User: The target is a DUF4145 domain-containing protein from Rhizobiaceae, and the binder is a 63-residue minibinder.

Target sequence: MVNFETATYDELDEHAMQQLVMDNSAVSAILRGHLFVEGVIEQLVRRALPKPDAIMGKGNLNFDMKIDLARALDVLSDQHVSQFRAINRIRNRYAHDAGYQVTVAELNAFKFDWAESQNKAFEVSVARGPDEAARIATVFLCWEALSLIKTPIDTGSVG

Starting binder: SIEELVEELIEKAKPKSKEKLSKYYKAAKEKGKDDELILAVFIVYLEPHGDFELAKEYFRRMN

Backbone model:
Amino acid sequence: MVNFETATYDELDEHAMQQLVMDNSAVSAILRGHLFVEGVIEQLVRRALPKPDAIMGKGNLNFDMKIDLARALDVLSDQHVSQFRAINRIRNRYAHDAGYQVTVAELNAFKFDWAESQNKAFEVSVARGPDEAARIATVFLCWEALSLIKTPIDTGSVG
Amino acid sequence: SIEELVEELIEKAKPKSKEKLSKYYKAAKEKGKDDELILAVFIVYLEPHGDFELAKEYFRRMN
Repeated sequence: MVNFETATYDELDEHAMQQLVMDNSAVSAILRGHLFVEGVIEQLVRRALPKPDAIMGKGNLNFDMKIDLARALDVLSDQHVSQFRAINRIRNRYAHDAGYQVTVAELNAFKFDWAESQNKAFEVSVARGPDEAARIATVFLCWEALSLIKTPIDTGSVG
Repeated sequence: SIEELVEELIEKAKPKSKEKLSKYYKAAKEKGKDDELILAVFIVYLEPHGDFELAKEYFRRMN
């Protein structure tokens, strides 16, 4: 388990990269990606608050509440909010429906201006089935989330 | 072969990227992952990590 408060960018990048080799189903990929994205959201919020533990104490905020807080602090764009809510919805579907299998259409909600290379990789993954499609779409979402940590938050111009 | 393209890509990558891609490729192959998928993902990885020209070349060769 990586600690987002103490890990370097390179350690977080390595952690995200390792998700590609995990032998898992779509549900496992979604669960791990959801945790990674949540960790990033927590870091963005913590960096924006002078006393983050006052609100982010043990067990008090769920994923949606963390997104709402990040929006209030203006550290997430509307597009990132949409993407992160999408993985949260899919994860909740797995929690409530034993027969649920994520679809390619639902995974398209993870997209934001994917490059031709990303579209190709997703196309290749779709040909191998929903498990691989979920893994690849989720890795791309994790890399997108990780890029938000790389950008300095205390510049004032980023918000 | 796609396998040859992946190996060439790794060899031509900048030192930091080469180290990471070599580790991932070895792990992915041990897990039986498909070379076409690995190549596609490595191209995506290289773009933001300062090896854009290499990624562009191998994207063209993949297609």

What is the site like?

Reply: It is mostly helical, mixing nonpolar target residues such as Met17, Val21, Val124 and Trp143 with charged ones such as Asp10, Glu14 and Arg128. All structures and outcomes here are computed predictions, with nothing measured in a lab.

User: What does Val44Ile do in the binder's third helix?

Reply: It is expected to hurt badly. Val44 nestles against the target's Ser117, Gln118, Phe140 and Trp143, whereas the isoleucine variant cannot be placed reliably. The spot may lack room for another carbon.

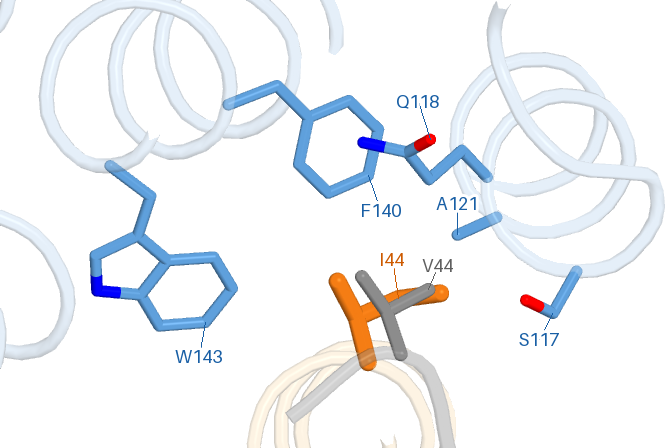
Val44Ile with target Ser117, Gln118, Phe140 and Trp143, showing the old side chain in gray, the new in orange and target residues in blue. In every panel, a dashed line is a polar contact in that particular model; some don't hold up in repeat predictions, and the text doesn't count them.

User: And Asp34Gln, in the loop before that helix?

Reply: The modelled interaction gets much weaker. Asp34 forms a salt bridge with target Arg128, and with neutral glutamine the binder's position becomes uncertain, suggesting that the charge matters.

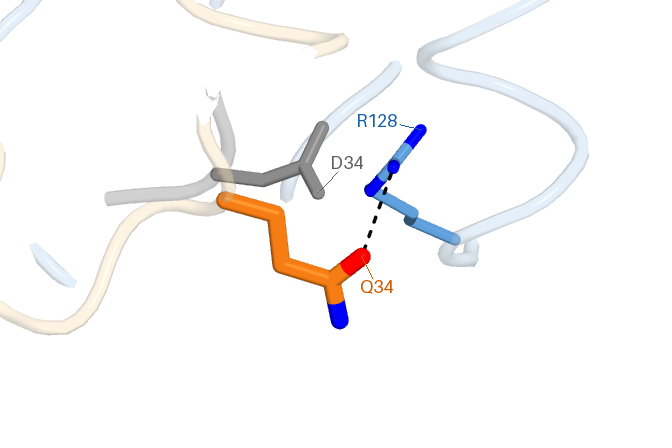
Asp34Gln with target Arg128.

User: What about Glu47Thr, in the third helix?

Reply: That is expected to hurt. Glu47 hydrogen-bonds to target Ser117, which threonine only grazes, probably because it is too short.

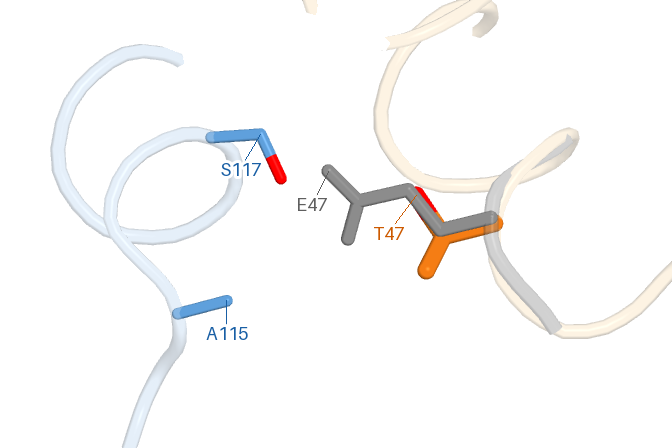
Glu47Thr with target Ala115 and Ser117.

User: How does Lys31Glu fare, in the second helix?

Reply: It is expected to help, and this variant becomes the working design. Lysine only skims the target's Val21 and Asp23, while glutamate rests against Val21. That closer fit may contribute, though no new salt bridge explains the gain.

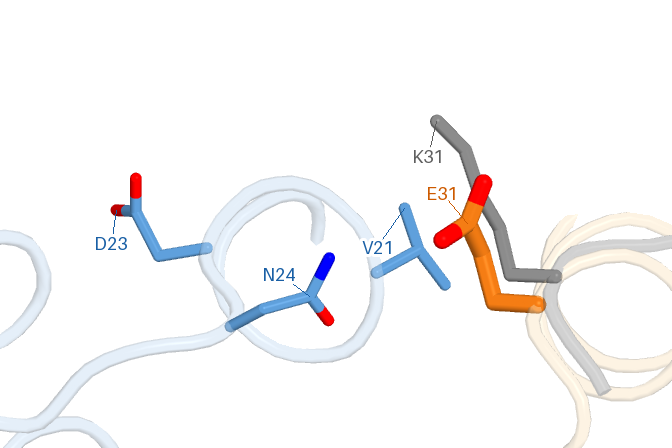
Lys31Glu with target Val21, Asp23 and Asn24.

User: With Glu31 kept, what does Ala40Gly do?

Reply: The modelled interaction gets weaker. Alanine's methyl group sits against target Ala121, and glycine mostly loses that contact, although binder Lys33 gains a hydrogen bond to target Asn24. Glycine may also loosen the third helix.

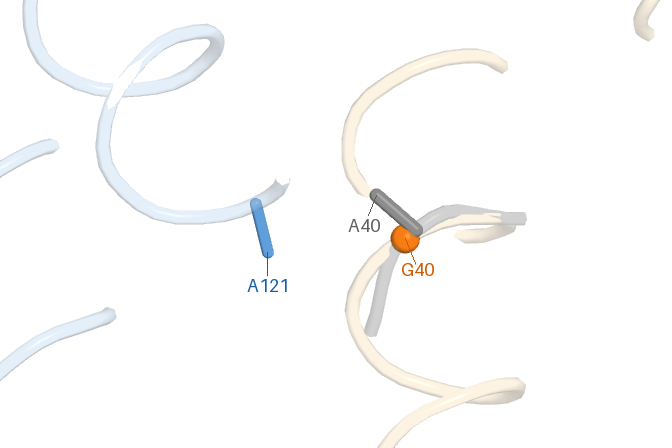
Ala40Gly with target Ala121.

User: And Ala27Ile, in the second helix?

Reply: This swap is expected to hurt. Either side chain meets target Val21, but binder Val41 loses its packing with target Trp143, as does binder Tyr45 with target Asp13. The added bulk may shift how the binder sits.

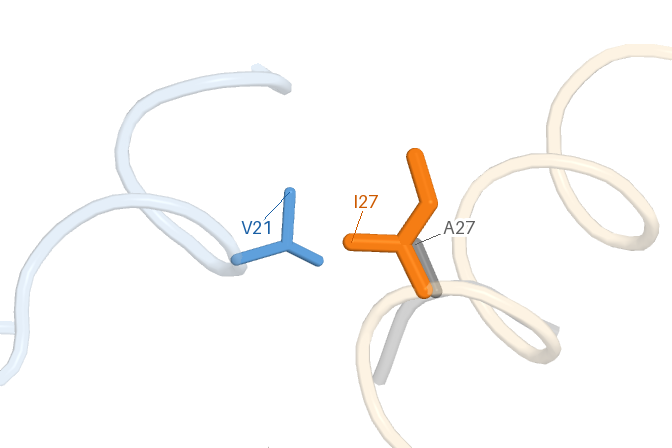
Ala27Ile with target Val21.

User: What happens with Ala40Val?

Reply: The modelled interaction stays about the same, so Ala40 remains. Valine keeps target Ala121 and reaches target Val124, but binder Leu37 loses its own contact with Val124. Other contacts also come and go, and the changes may cancel.

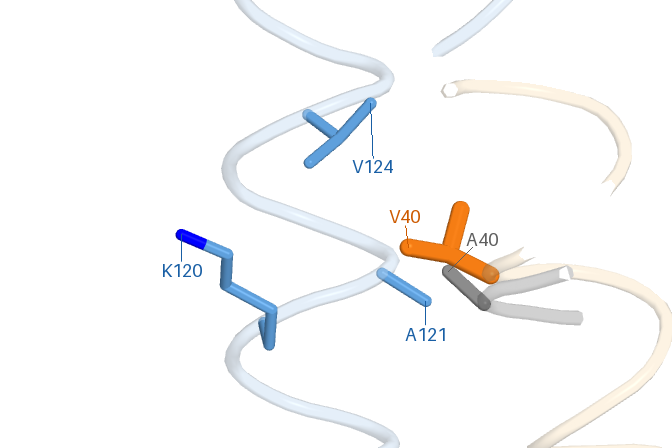
Ala40Val with target Lys120, Ala121 and Val124.

User: What about Leu37Tyr, early in the third helix?

Reply: It is expected to hurt greatly. Leucine fits among the target's Val124, Ser125, Glu132 and Ile136. Tyrosine instead leans on target Arg128 and hydrogen-bonds to Glu132, while binder Lys20 and Tyr24 lose contacts farther away. The ring seems too large for leucine's place.

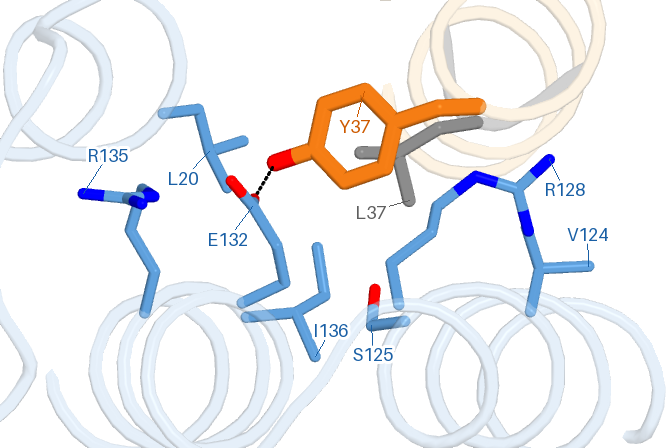
Leu37Tyr with target Val124, Ser125, Arg128, Glu132 and Ile136.

User: And Tyr24Trp + Glu36Ala, in the second and third helices?

Reply: Together they make the modelled interaction far weaker. Tryptophan still lies against target Met17 but loses tyrosine's hydrogen bond to the backbone of target Glu14. Alanine gives up the salt bridge to target Arg128 and most contact with Val124. Either swap could be responsible.

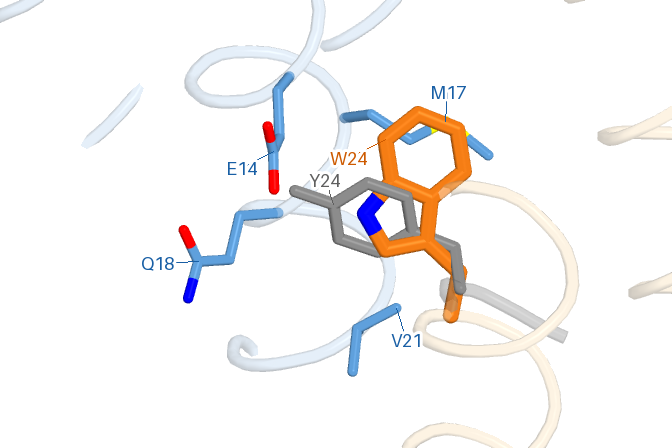
Tyr24Trp with target Glu14, Met17, Gln18 and Val21.

User: How about Asp34Tyr + Phe59Ser?

Reply: The pair is expected to hurt severely, leaving no dependable model of the complex. It removes both the charge facing target Arg128 and the fourth-helix ring covering target Glu116, Ser117 and Lys120. The share due to Phe59Ser cannot be separated.

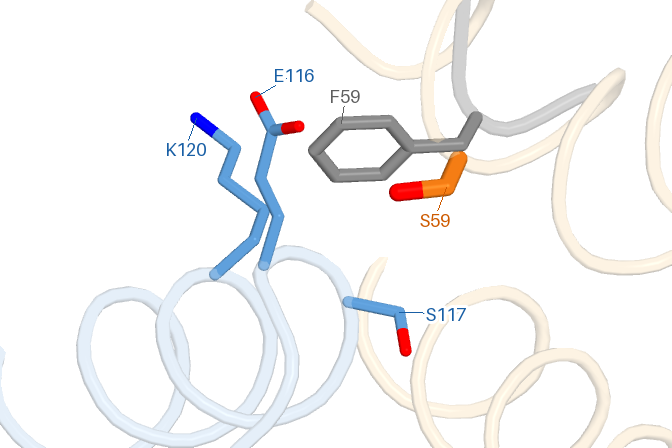
Phe59Ser with target Glu116, Ser117 and Lys120.

User: What does Ile43Val do, in the third helix?

Reply: The modelled interaction gets much weaker. Both residues merely brush target Ser117, so direct contact doesn't explain it. Binder Val41 and Tyr45 lose packing with target Trp143 and Asp13 respectively, hinting that Ile43 helps position the helix.

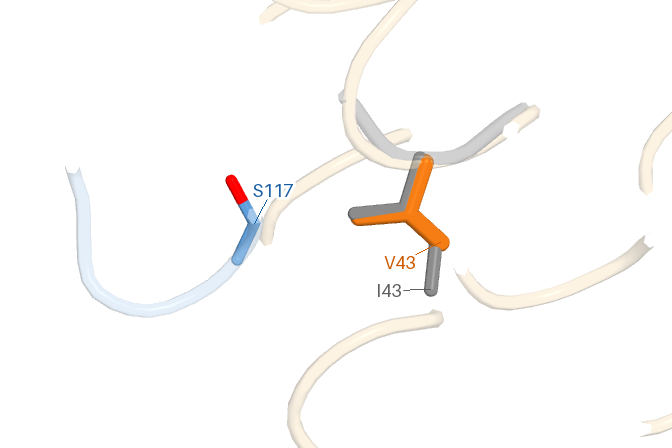
Ile43Val with target Ser117.

User: And Leu37Asn?

Reply: It is expected to hurt a great deal. Leucine's seat beside target Val124 and Ile136 gives way to an uncertain binder placement. A polar amide probably suits those nonpolar neighbours poorly.

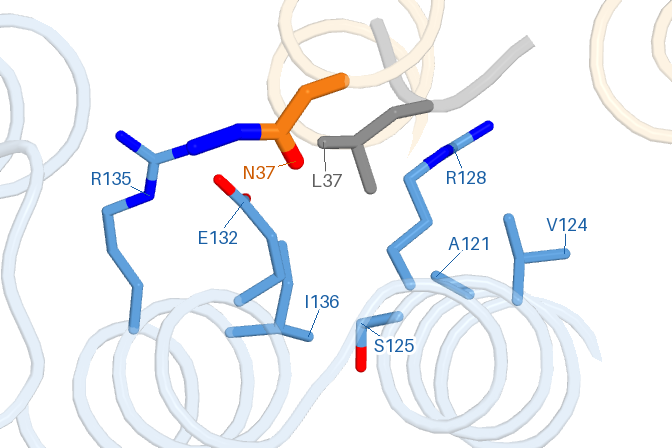
Leu37Asn with target Val124, Ser125, Glu132 and Ile136.

User: What about Pro48Gln, late in the third helix?

Reply: The modelled interaction gets stronger, and Gln48 joins Glu31 in the working design. Proline has no consistent target contact, whereas glutamine lies against target Trp143 and hydrogen-bonds to its backbone. Removing proline may also steady the helix.

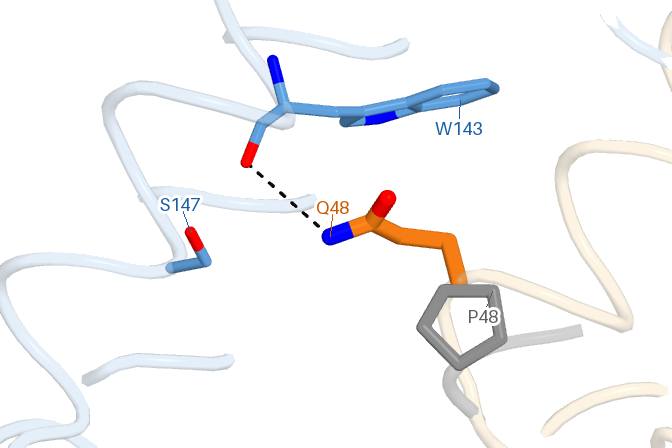
Pro48Gln with target Trp143 and Ser147.

User: How does Ala28Leu + Glu31Lys fare, in the second helix?

Reply: It is expected to help, and both swaps enter the working design, restoring the original Lys31. Ala28 hardly reaches target Val21, while leucine settles against both Leu20 and Val21 of the target. Binder position 31 makes only glancing contact either way. The new nonpolar packing plausibly outweighs losses elsewhere, including binder Gln48's hydrogen bond, but neither swap is isolated here.

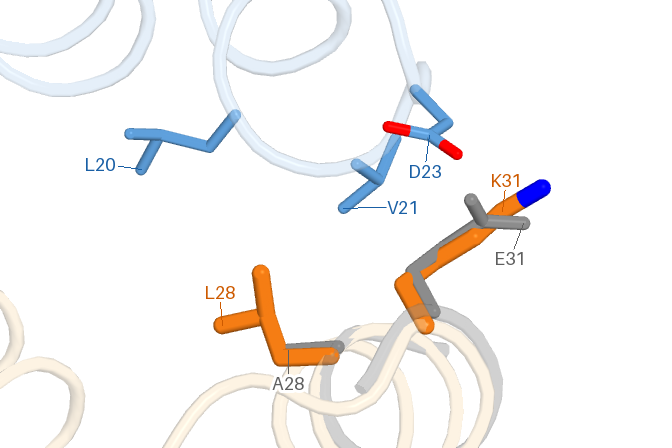
Ala28Leu + Glu31Lys with target Leu20, Val21 and Asp23.

User: And Asp34Ala + Leu37Val?

Reply: The modelled interaction becomes far weaker. Alanine loses the salt bridge to target Arg128, and the shorter valine retains only Val124 among leucine's target partners. Both losses may matter, since each position is also sensitive to single swaps.

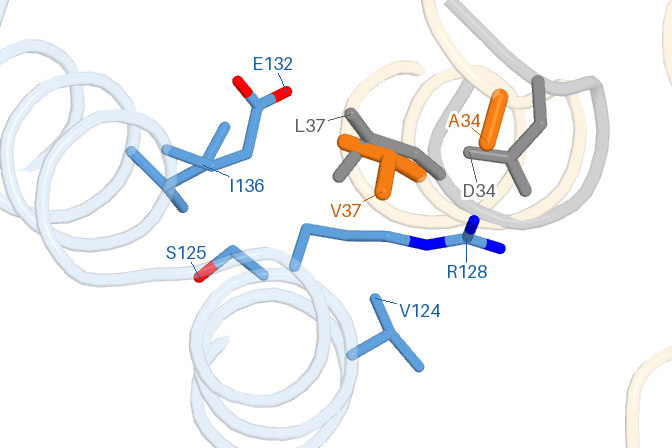
Asp34Ala + Leu37Val with target Val124, Arg128, Glu132 and Ile136.

User: What does Lys16Tyr do, in the second helix?

Reply: It is expected to make little difference, so Lys16 stays. Tyrosine trades a salt bridge with target Asp10 for hydrogen bonds to target Asp10, Asp13 and Asp154, and also contacts the target's Tyr9 and Ile153. Meanwhile, binder Leu37 loses target Ile136. A broader set of contacts need not improve the prediction.

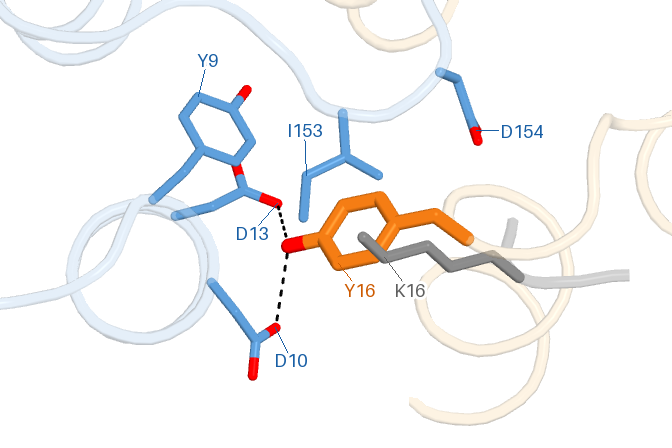
Lys16Tyr with target Tyr9, Asp10, Asp13, Ile153 and Asp154.

User: And Lys33Arg + Tyr45Ser, in the loop and third helix?

Reply: The modelled interaction is essentially unchanged, and neither swap is kept. Arginine preserves the salt bridge to target Glu132, remains near the like-charged target Arg135, and adds a hydrogen bond to the backbone of target Leu20. Serine keeps target Trp143 but loses Met17. A gain might be masking a loss.

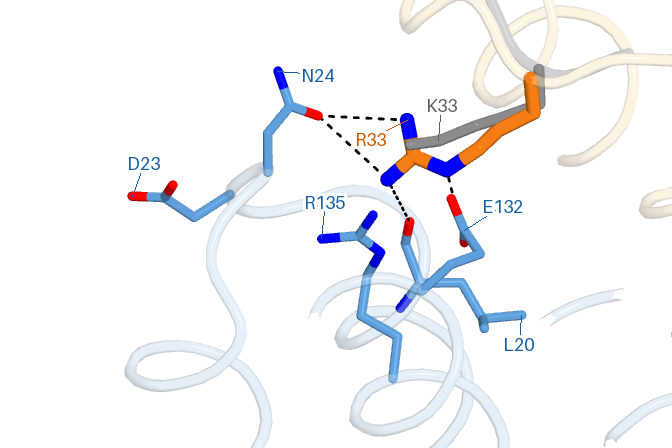
Lys33Arg with target Leu20, Glu132 and Arg135.

User: Which design comes out best overall?

Reply: It is the starting binder with Ala28Leu + Pro48Gln, whose modelled interaction is much stronger than at the start.

Final binder: SIEELVEELIEKAKPKSKEKLSKYYKALKEKGKDDELILAVFIVYLEQHGDFELAKEYFRRMN

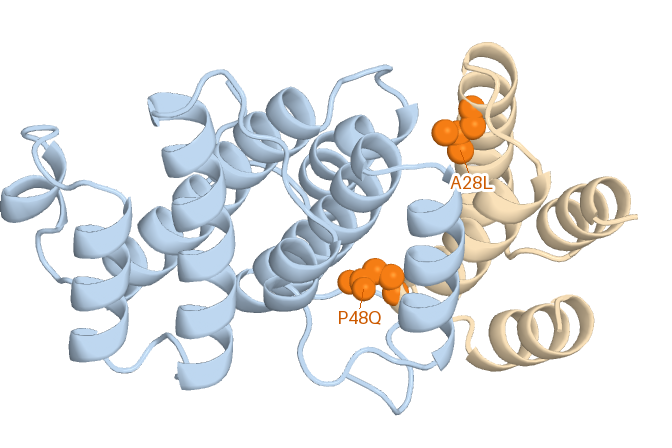
The final complex, with the target in pale blue, the binder in pale orange and the changed side chains, Leu28 and Gln48, as orange spheres.

User: What does this target want from a binder?

Reply: The predictions favor closely fitted nonpolar side chains on the binder's third helix: leucine at 37 against target Val124 and Ile136, and valine at 44 against target Phe140 and Trp143. They also favor keeping binder Ile43, despite its scant contact. Around this core, they prefer binder Asp34 paired with target Arg128, and binder Glu47 reaching target Ser117.

At the edges, they favor binder Gln48 beside target Trp143 and probably binder Leu28 against target Leu20 and Val21. The binder's Tyr24, Glu36 and Phe59 look worth keeping, though that evidence comes only from paired swaps. Binder position 16 accepts lysine or tyrosine, and position 40 alanine or valine.

The predictions argue against extra bulk at binder positions 27 and 44, glycine at 40, shorter side chains at 43 and 47, an aromatic or polar replacement at 37, and losing the negative charge at 34.